Designing a minibinder against RecO

RecO is a bacterial DNA repair protein, here from Gammaproteobacteria, and the sequence used may be only one domain of it. The site is a mostly helical surface with adjoining loops, where aromatic and aliphatic side chains lie beside a polar, lysine-rich patch.

Target sequence: MYSDQAFVLHKRPYKNSSELVKLLTLKSGLVDLISKGSRSSRSKFKGMLQPFVLTQVFYTGRSSLKTLTEVSQQAVLKPCPYKNHVSMLYCNELLLLIGMQDEVHSEIFNAYQLTVEQLQNSRSVSLILRKFEWFLSQNIGYELNLPASVNPTDFIEFDPLNGLQKSKQTKICSVHTFNQFIGQQKLNSVEIKEINHLMKSVVNHMVHGKTIQSRNLL

Starting binder, 65 residues with three helices: MAFAQMTAREMRRFQDFLYRKARDRKDDDDFDPNDFLRDLADDDNDDDFFIALAAFLDFLRAERR

Backbone model:
């Protein structure tokens, strides 16, 4: 019998009264389990597998699909606007699409926990999401370093083959804005749009790489 | 944006609704569900978000019959 801290990333109905659950766990990374009878009105698990909240899970099994035995919520989901809920859903989808390596699963767990906590407590979601995207890119091995010879007023773009490179005609993201972003500085609305545009191309490459195809998971 | 706070049940219903919309378009090679969610979760994209929210509220009304 195993015990771990977890977040529910996704769940779906299975058979008449059960659910299939995908967990992000501290000790074991992504874990798939079955929650037997959890859709029954008399289930001890009813309402205990909410996404976005820290949960203590107990499970058994030697196969790739575990069986839930006990569950204890460690936190309560704070009410927040619909946009903030969509942003947390995006984080779950992104993790499921990208996956994770065994060596970094605790770092990803901690980053996810911080991210969803911030999203539950902030009126603004964009910068929080860009920082999470950046963290994931670093953890899956993207080398997003500035070219050696650039000025702060130059512009950069992401190229799948070369990484960050100086942009000749397209004004996606200035070097100044990028340095403020990685330096954890405050960004104005224009600078956030620049980072959003740059990170969109990075995320598209992370998602559409050869590890996981999103169309099969939805 | 200052809409009503989302309960855990409403969040689950909204999540299921978004997955259903994405599933209905999974055969469309030009549709990217991850990019769709990313665009909805943008501080500067209220128009697409309001459209998605309105569709969800209409879906809830239809289920109440």
């Amino acid at each position: 019998m195993y015990s771990d801290q977890a977040f529910v990333l996704h769940k779906r109905p299975y058979k008449n009264s059960s659910e299939l659950v995908k967990l992000l766990t501290l000790k074991s990374g992504l874990v798939d389990l079955i929650s037997k009878g959890s859709r029954s009105s008399r289930s001890k698990f009813k309402g205990m597998l909410q996404p976005f909240v820290l949960t203590q899970v107990f499970y058994t099994g030697r196969s790739s699909l575990k069986t839930l035995t006990e569950v204890s919520q460690q936190a309560v989901l704070k009410p927040c606007p619909y946009k903030n809920h969509v942003s947390m859903l995006y984080c779950n989808e992104l993790l499921l699409l990208i996956g994770m390596q065994d060596e970094v699963h605790s770092e990803i767990f901690n980053a996810y926990q911080l991210t969803v906590e911030q999203l539950q407590n902030s009126r603004s979601v964009s910068l929080i999401l860009r920082k999470f995207e950046w963290f994931l890119s670093q953890n899956i091995g993207y080398e997003l370093n500035l070219p050696a010879s650039v000025n702060p007023t130059d512009f950069i773009e992401f190229d799948p083959l070369n990484g960050l490179q100086k942009s000749k005609q397209t004004k996606i993201c200035s070097v100044h804005t990028f340095n403020q972003f990685i330096g954890q500085q405050k960004l104005n609305s224009v600078e956030i749009k620049e980072i959003n545009h740059l990170m969109k191309s990075v995320v598209n490459h992370m998602v559409h790489g050869k590890t996981i195809q999103s169309r099969n998971l939805l | 944006m200052a809409f009503a706070q989302m309960t855990a049940r409403e969040m689950r219903r909204f999540q299921d609704f978004l997955y259903r919309k994405a599933r209905d378009r999974k055969d469309d090679d030009d549709f990217d569900p991850n990019d769709f969610l990313r665009d909805l979760a943008d501080d500067d994209n209220d128009d697409d978000f309001f459209i998605a929210l309105a569709a969800f509220l209409d879906f809830l009304r239809a289920e109440r019959r």

All structures and binding effects described here are predicted, not measured. Each design makes three swaps in the running best, so individual effects can only be inferred. Swapped residues always belong to the binder, and the partners they touch belong to RecO.

The first design puts lysine in place of both Arg23 and Arg38, and asparagine in place of Asp44. Arg23 grazes Leu218, and Asp44 pairs with Lys193. Arg38, on helix 2, lies against Tyr90 and Lys200, salt-bridges Glu133 and hydrogen-bonds to Asn196. The modelled interaction gets much weaker, with no reliable placement of the binder. Lysine keeps the charge but may not reproduce arginine's hydrogen bonds, and asparagine cannot form a salt bridge.

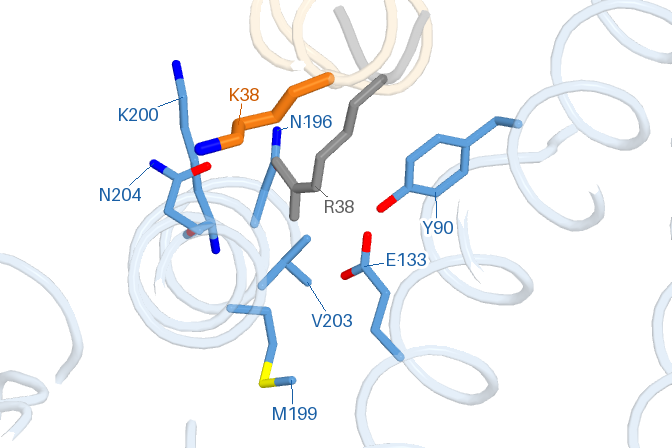
Lysine in place of Arg38, overlaid on the earlier pose near Glu133 and Asn196, with the old side chain gray, the new orange and target residues blue. Dashes in these pictures mark polar contacts in a single prediction; some don't hold up in repeat predictions, and the text doesn't count them.

Next come glutamine in place of Lys26, tryptophan in place of Asn34 and threonine in place of Asp42. Lys26 brushes Arg215, Asn34 rests on Tyr90 and Leu97, and Asp42 hydrogen-bonds to Lys83, Ser126 and Asn196. The result is a far weaker modelled interaction and an uncertain pose. Crowding by tryptophan or disruption of the loop's hydrogen bonds could be responsible.

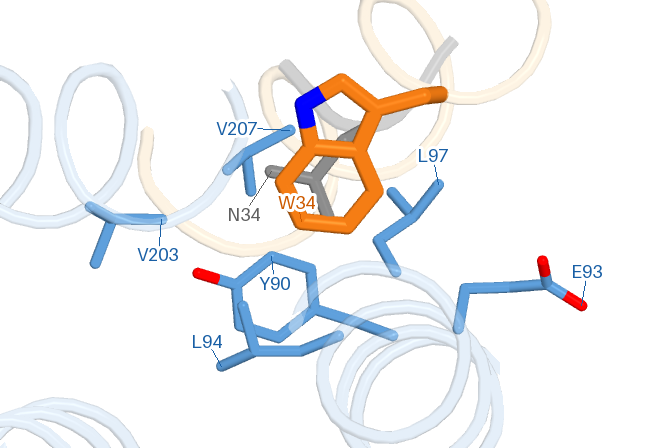
Tryptophan in place of Asn34, near RecO's Tyr90 and Leu97.

The third design has tryptophan in place of Met11, and isoleucine in place of both Phe31 and Leu53. Met11, on helix 1, touches Leu77 and His85, Leu53 meets Tyr82, and Phe31 has no regular partner. The modelled interaction gets stronger, making this the running best. Trp11 lies against Phe52, His85 and Leu89, where its broad ring plausibly covers more nonpolar surface. Ile53 keeps Tyr82 and Ile31 stays free. Elsewhere, binder Tyr19 gains a hydrogen bond to RecO's Glu93, while binder Asp35 loses its salt bridge to Lys200.

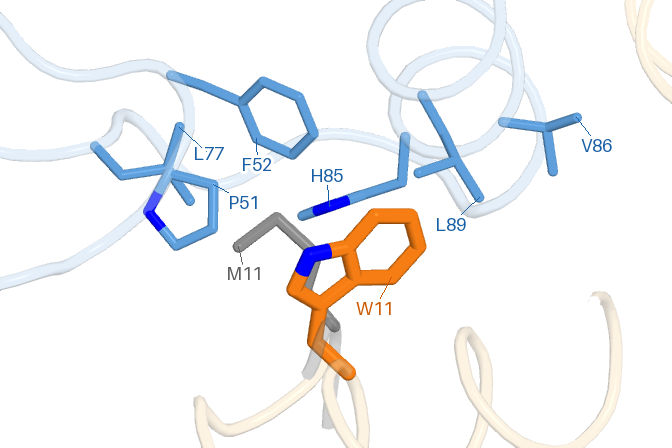
Tryptophan in place of Met11, among RecO's Phe52, Leu77, His85 and Leu89.

On that background, histidine goes in place of Arg38, asparagine in place of Asp42 and alanine in place of Phe56. Arg38 and Asp42 both bond to Asn196, and Phe56 leans on Tyr82. The modelled interaction becomes much weaker and the pose unreliable, perhaps because two charges and an aromatic contact go at once.

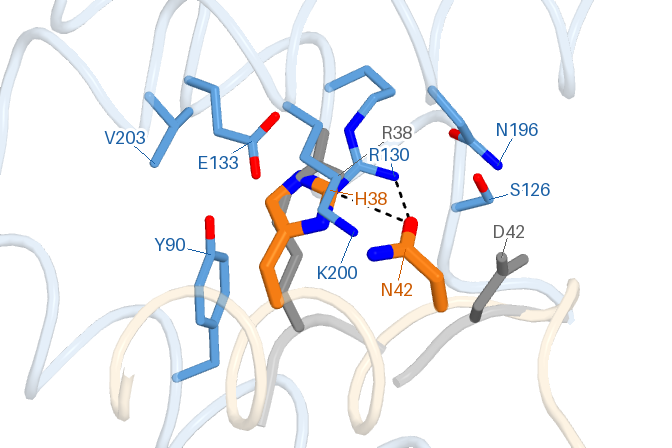
Histidine in place of Arg38 and asparagine in place of Asp42, near RecO's Glu133 and Asn196.

Near the amino terminus, glutamate goes in place of Ala4, leucine in place of Met6 and proline in place of Arg12. Ala4 skims Cys80 through Tyr82, Met6 sits on Tyr82 and His85, and Arg12 has no lasting contact. A stronger modelled interaction carries all three swaps forward. Leu6 keeps both partners and recovers the starting design's backbone hydrogen bond to Cys80, suggesting a better-seated loop. Glu4 only grazes Tyr82, and Pro12 stays off the interface.

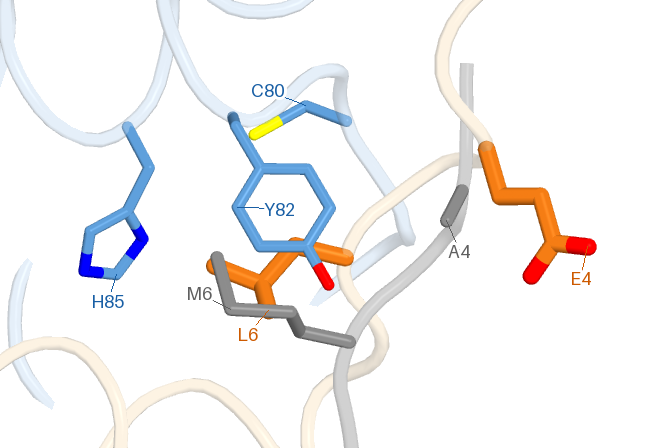
Leucine in place of Met6 and glutamate in place of Ala4, beside RecO's Cys80, Tyr82 and His85.

The sixth design takes tyrosine in place of that Leu6, methionine in place of Asp42 and leucine in place of Asp43. Both aspartates hydrogen-bond to Ser126, and Asp43 also bonds to the backbone there. The modelled interaction gets far weaker, leaving no dependable pose. Greasy side chains probably cannot satisfy these polar groups.

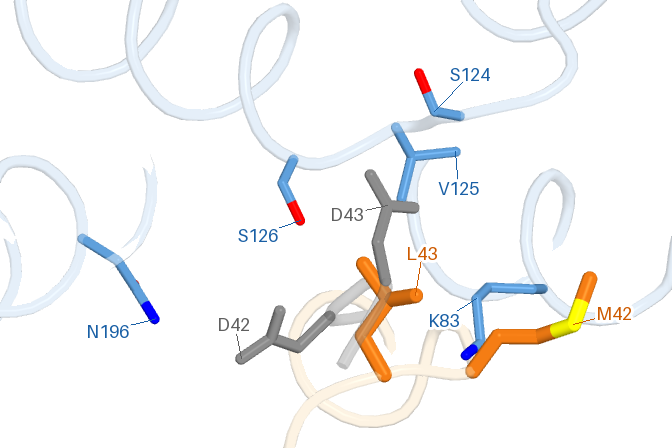
Leucine in place of Asp43 and methionine in place of Asp42, overlaid on the earlier pose near RecO's Ser126.

Another design puts lysine in place of Glu4, isoleucine in place of Gln15 and glutamate in place of Leu37. Glu4 brushes Tyr82, Gln15 touches Leu89, and Leu37 nestles against Leu89, Tyr90 and Glu93. Here the modelled interaction is much weaker, without a settled pose. An acid on this largely nonpolar patch, beside Glu93, is a likely liability.

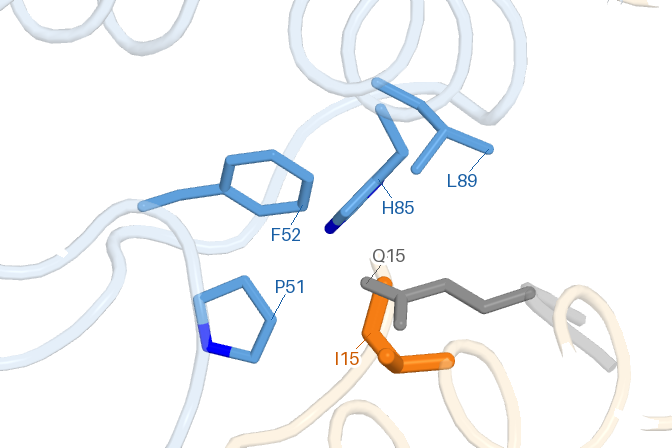
Isoleucine in place of Gln15, near RecO's Phe52 and Leu89.

Then come tyrosine in place of Thr7, alanine in place of Leu37 and glutamine in place of Arg38. Thr7 has no steady partner, while the other two share Tyr90. The modelled interaction weakens sharply and placement becomes uncertain. Alanine presumably leaves a gap, and glutamine cannot salt-bridge Glu133.

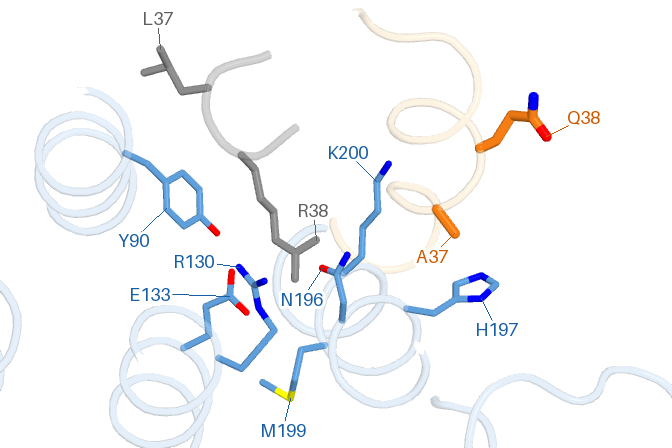
Glutamine in place of Arg38 and alanine in place of Leu37, overlaid on the earlier pose near RecO's Tyr90 and Glu133.

The ninth design has asparagine in place of Phe3, valine in place of Ala41 and leucine in place of Phe49. Phe3 is unengaged, Ala41 touches Val86 and Ser87, and Phe49, on helix 3, covers Tyr82 and Lys83. The modelled interaction gets stronger, and this becomes the running best. Val41 meets Lys83 and Val86, Leu49 keeps Lys83, and Asn3 grazes Tyr82. Elsewhere in the binder, Thr7 reaches Pro79, Leu18 shifts from Leu89 to Val86, and Asp43 salt-bridges Lys83 as Asp42 releases Lys83 and Ser126. Repacking around Lys83 may explain the gain.

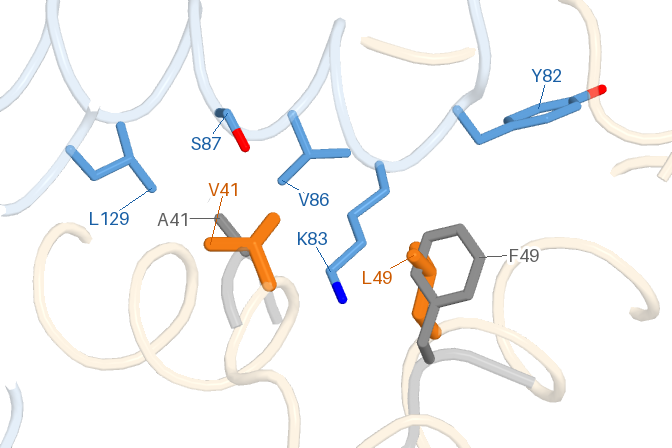
Valine in place of Ala41 and leucine in place of Phe49, around RecO's Lys83 and Val86.

Next, glutamate goes in place of Gln5, arginine in place of Asp47 and histidine in place of Phe56. Gln5 rests on Cys80 and Phe56 on Tyr82, while Asp47 has no regular contact. A far weaker modelled interaction follows, with no trustworthy pose. The smaller, more polar histidine may cover Tyr82 poorly.

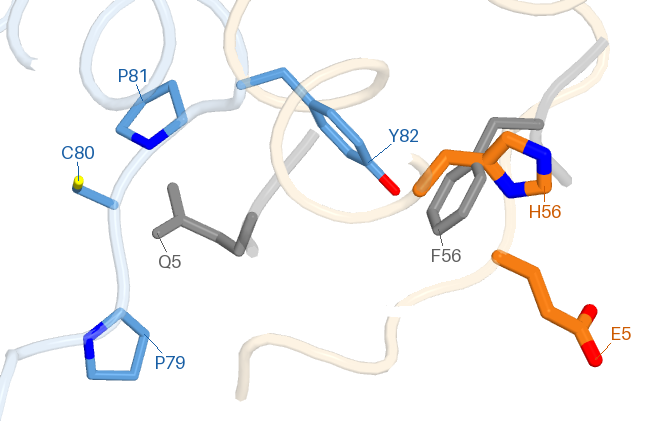
Glutamate in place of Gln5 and histidine in place of Phe56, overlaid on the earlier pose near RecO's Cys80 and Tyr82.

Histidine in place of Phe56 returns, now with alanine in place of the unengaged Asp30 and proline in place of Asp44, the partner of Lys193. The modelled interaction gets much weaker and the pose is unresolved. The shared histidine is suspect, though proline also removes a charge and may distort the loop.

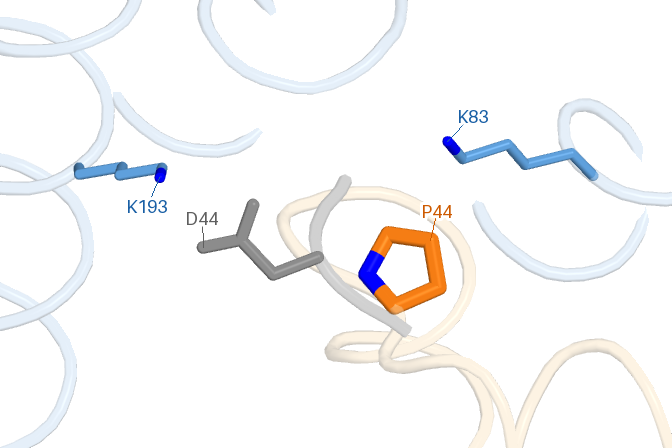
Proline in place of Asp44, overlaid on the earlier pose near RecO's Lys83 and Lys193.

The twelfth design puts tyrosine in place of Ala8, phenylalanine in place of Trp11 and valine in place of Asn34. Ala8 touches Leu77, Trp11 spans Pro51, Phe52, His85 and Leu89, and Asn34 meets Tyr90 and Leu97. The modelled interaction is far weaker, though the binder still docks. Tyr8 reaches Gln50, and Val34 meets Tyr90, Glu93 and Leu94. Phe11 keeps His85 but turns to Leu77, Pro79 and Cys80, so vacating tryptophan's patch may be costly.

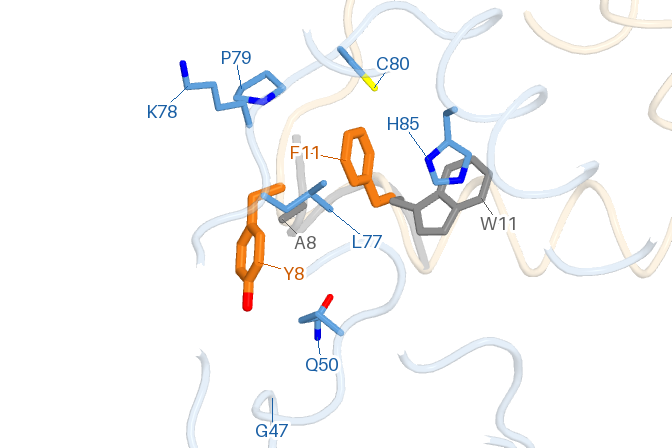
Phenylalanine in place of Trp11 and tyrosine in place of Ala8, near RecO's Gln50, Leu77 and His85.

Threonine in place of Leu6 comes next, with isoleucine in place of Asn34 and tryptophan in place of Arg38. Leu6 holds Cys80, Tyr82 and His85, and the others lie on Tyr90. The modelled interaction weakens greatly, with no convincing placement. A bulky, neutral ring probably suits Arg38's polar partners badly.

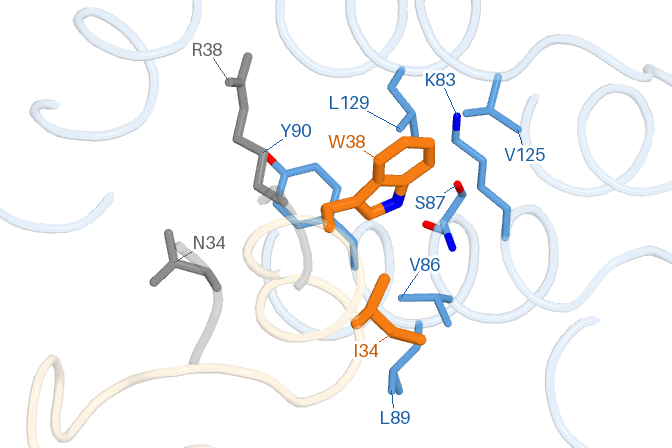
Tryptophan in place of Arg38 and isoleucine in place of Asn34, overlaid on the earlier pose with RecO's Val86 and Tyr90.

Another design has valine in place of both Leu6 and Leu37, and lysine in place of Arg38, changing residues that touch Tyr82, Leu89 and Glu133 respectively. Its modelled interaction is much weaker and its pose uncertain. Since charge and nonpolar character are preserved, reach and shape seem to matter.

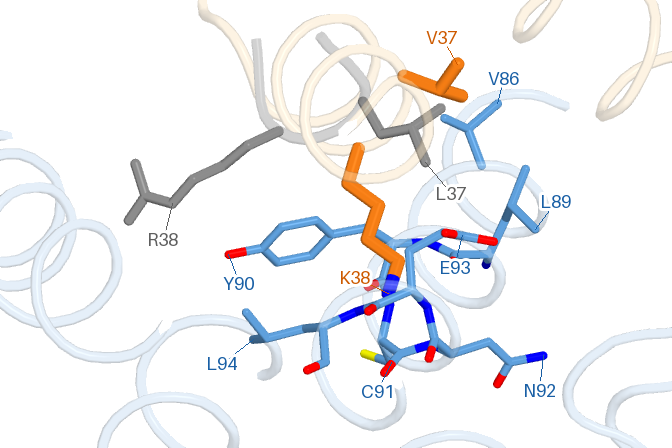
Lysine in place of Arg38 and valine in place of Leu37, overlaid on the earlier pose near RecO's Leu89, Tyr90 and Glu93.

The fifteenth design takes serine in place of Trp11, tyrosine in place of Leu18 and valine in place of Leu49. The old residues cover the Phe52 patch, Val86 and Lys83 respectively. The modelled interaction gets far weaker, and no clear pose emerges. Serine is probably too small and polar to stand in for tryptophan.

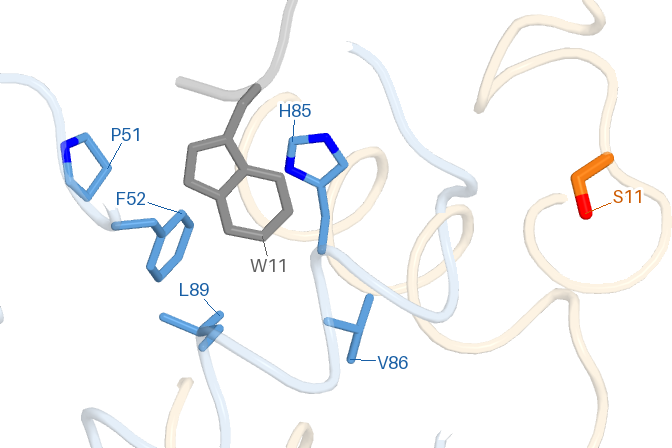
Serine in place of Trp11, overlaid on the earlier pose near RecO's Pro51, Phe52 and His85.

Threonine in place of Leu6 now joins methionine in place of Leu18 and tyrosine in place of Arg38, whose respective partners include His85, Val86 and Glu133. The modelled interaction comes out much weaker, without a reliable pose. Losing arginine's polar network is again a plausible cause.

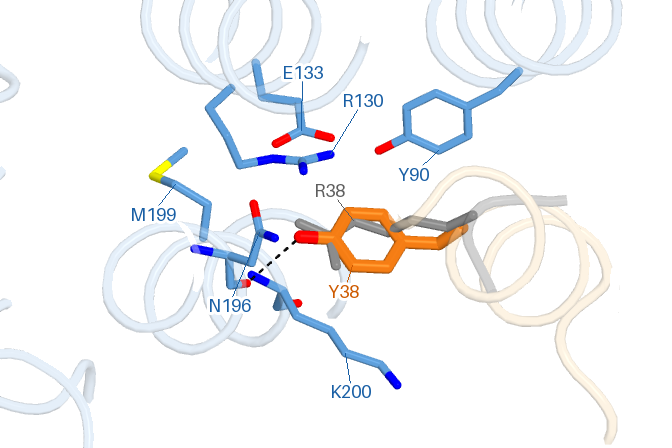
Tyrosine in place of Arg38, near RecO's Tyr90, Glu133 and Asn196.

Then leucine goes in place of Glu4, threonine in place of Leu6 and tyrosine in place of Ile53. All three old residues touch Tyr82, Glu4 only lightly. The modelled interaction gets far weaker. Leu4 forms a backbone hydrogen bond with Tyr82, Thr6 bonds to Cys80 and Tyr53 keeps Tyr82, while binder Thr7, Ala8 and Leu18 lose their packing. These mixed changes do not readily explain so large a drop.

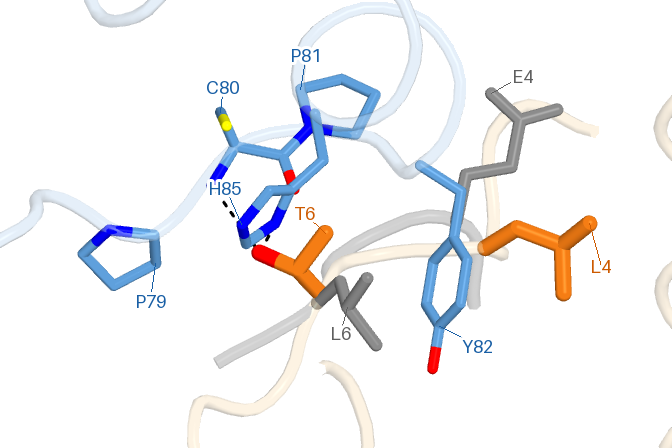
Threonine in place of Leu6 and leucine in place of Glu4, beside RecO's Cys80, Tyr82 and His85.

The eighteenth design has serine in place of Asp44, tyrosine in place of Leu49 and valine in place of Ile53, which contact Lys193, Lys83 and Tyr82 respectively. A much weaker modelled interaction results. Tyr49 lies on Tyr82 and Lys83 and bonds to the latter's backbone, and Val53 keeps Tyr82. Ser44 lets go of Lys193, and that lost salt bridge may outweigh the additions.

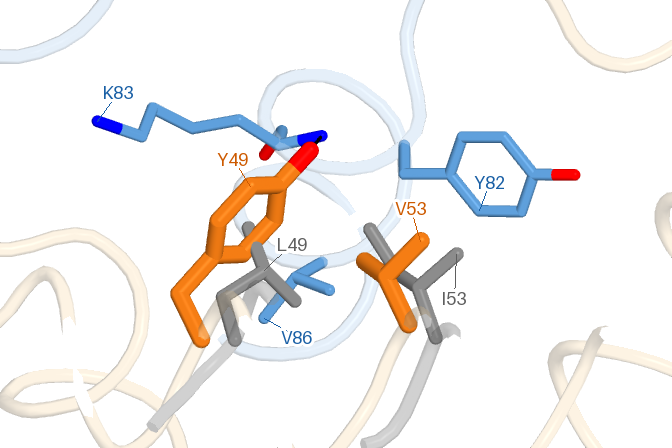
Tyrosine in place of Leu49 and valine in place of Ile53, against RecO's Tyr82, Lys83 and Val86.

The best overall is the ninth design, with a modelled interaction far stronger than the start's and a confidently predicted interface. It carries Asn3, Glu4, Leu6, Trp11, Pro12, Ile31, Val41, Leu49 and Ile53.

Final sequence: MANEQLTAREWPRFQDFLYRKARDRKDDDDIDPNDFLRDLVDDDNDDDLFIAIAAFLDFLRAERR

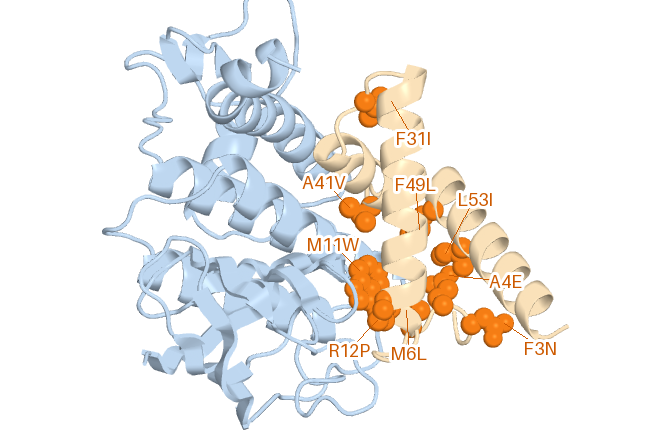
The whole final complex, with RecO pale blue, the binder pale orange and side chains that differ from the start as orange spheres.

The predictions favor a binder with well-fitted nonpolar side chains: Leu6 on Tyr82 and His85, with its backbone bonded to Cys80, a broad Trp11 across Pro51, Phe52, His85 and Leu89, and Leu37 on Leu89 and Tyr90. Medium-sized aliphatic residues at binder positions 41 and 49 flank Lys83, while Ile53 and Phe56 cover Tyr82. On the polar side, they favor binder Arg38 facing Glu133 and Asn196, and aspartates at 42 to 44 facing Asn196, Ser126, Lys83 and Lys193.

No swap is tested alone, but every design that replaces Arg38, Leu37, Phe56 or one of those aspartates, or shrinks Trp11 or Leu6, has a much weaker modelled interaction. The predictions therefore favor keeping these shapes and charges, and avoiding even seemingly mild swaps such as lysine for arginine or valine for leucine at these positions.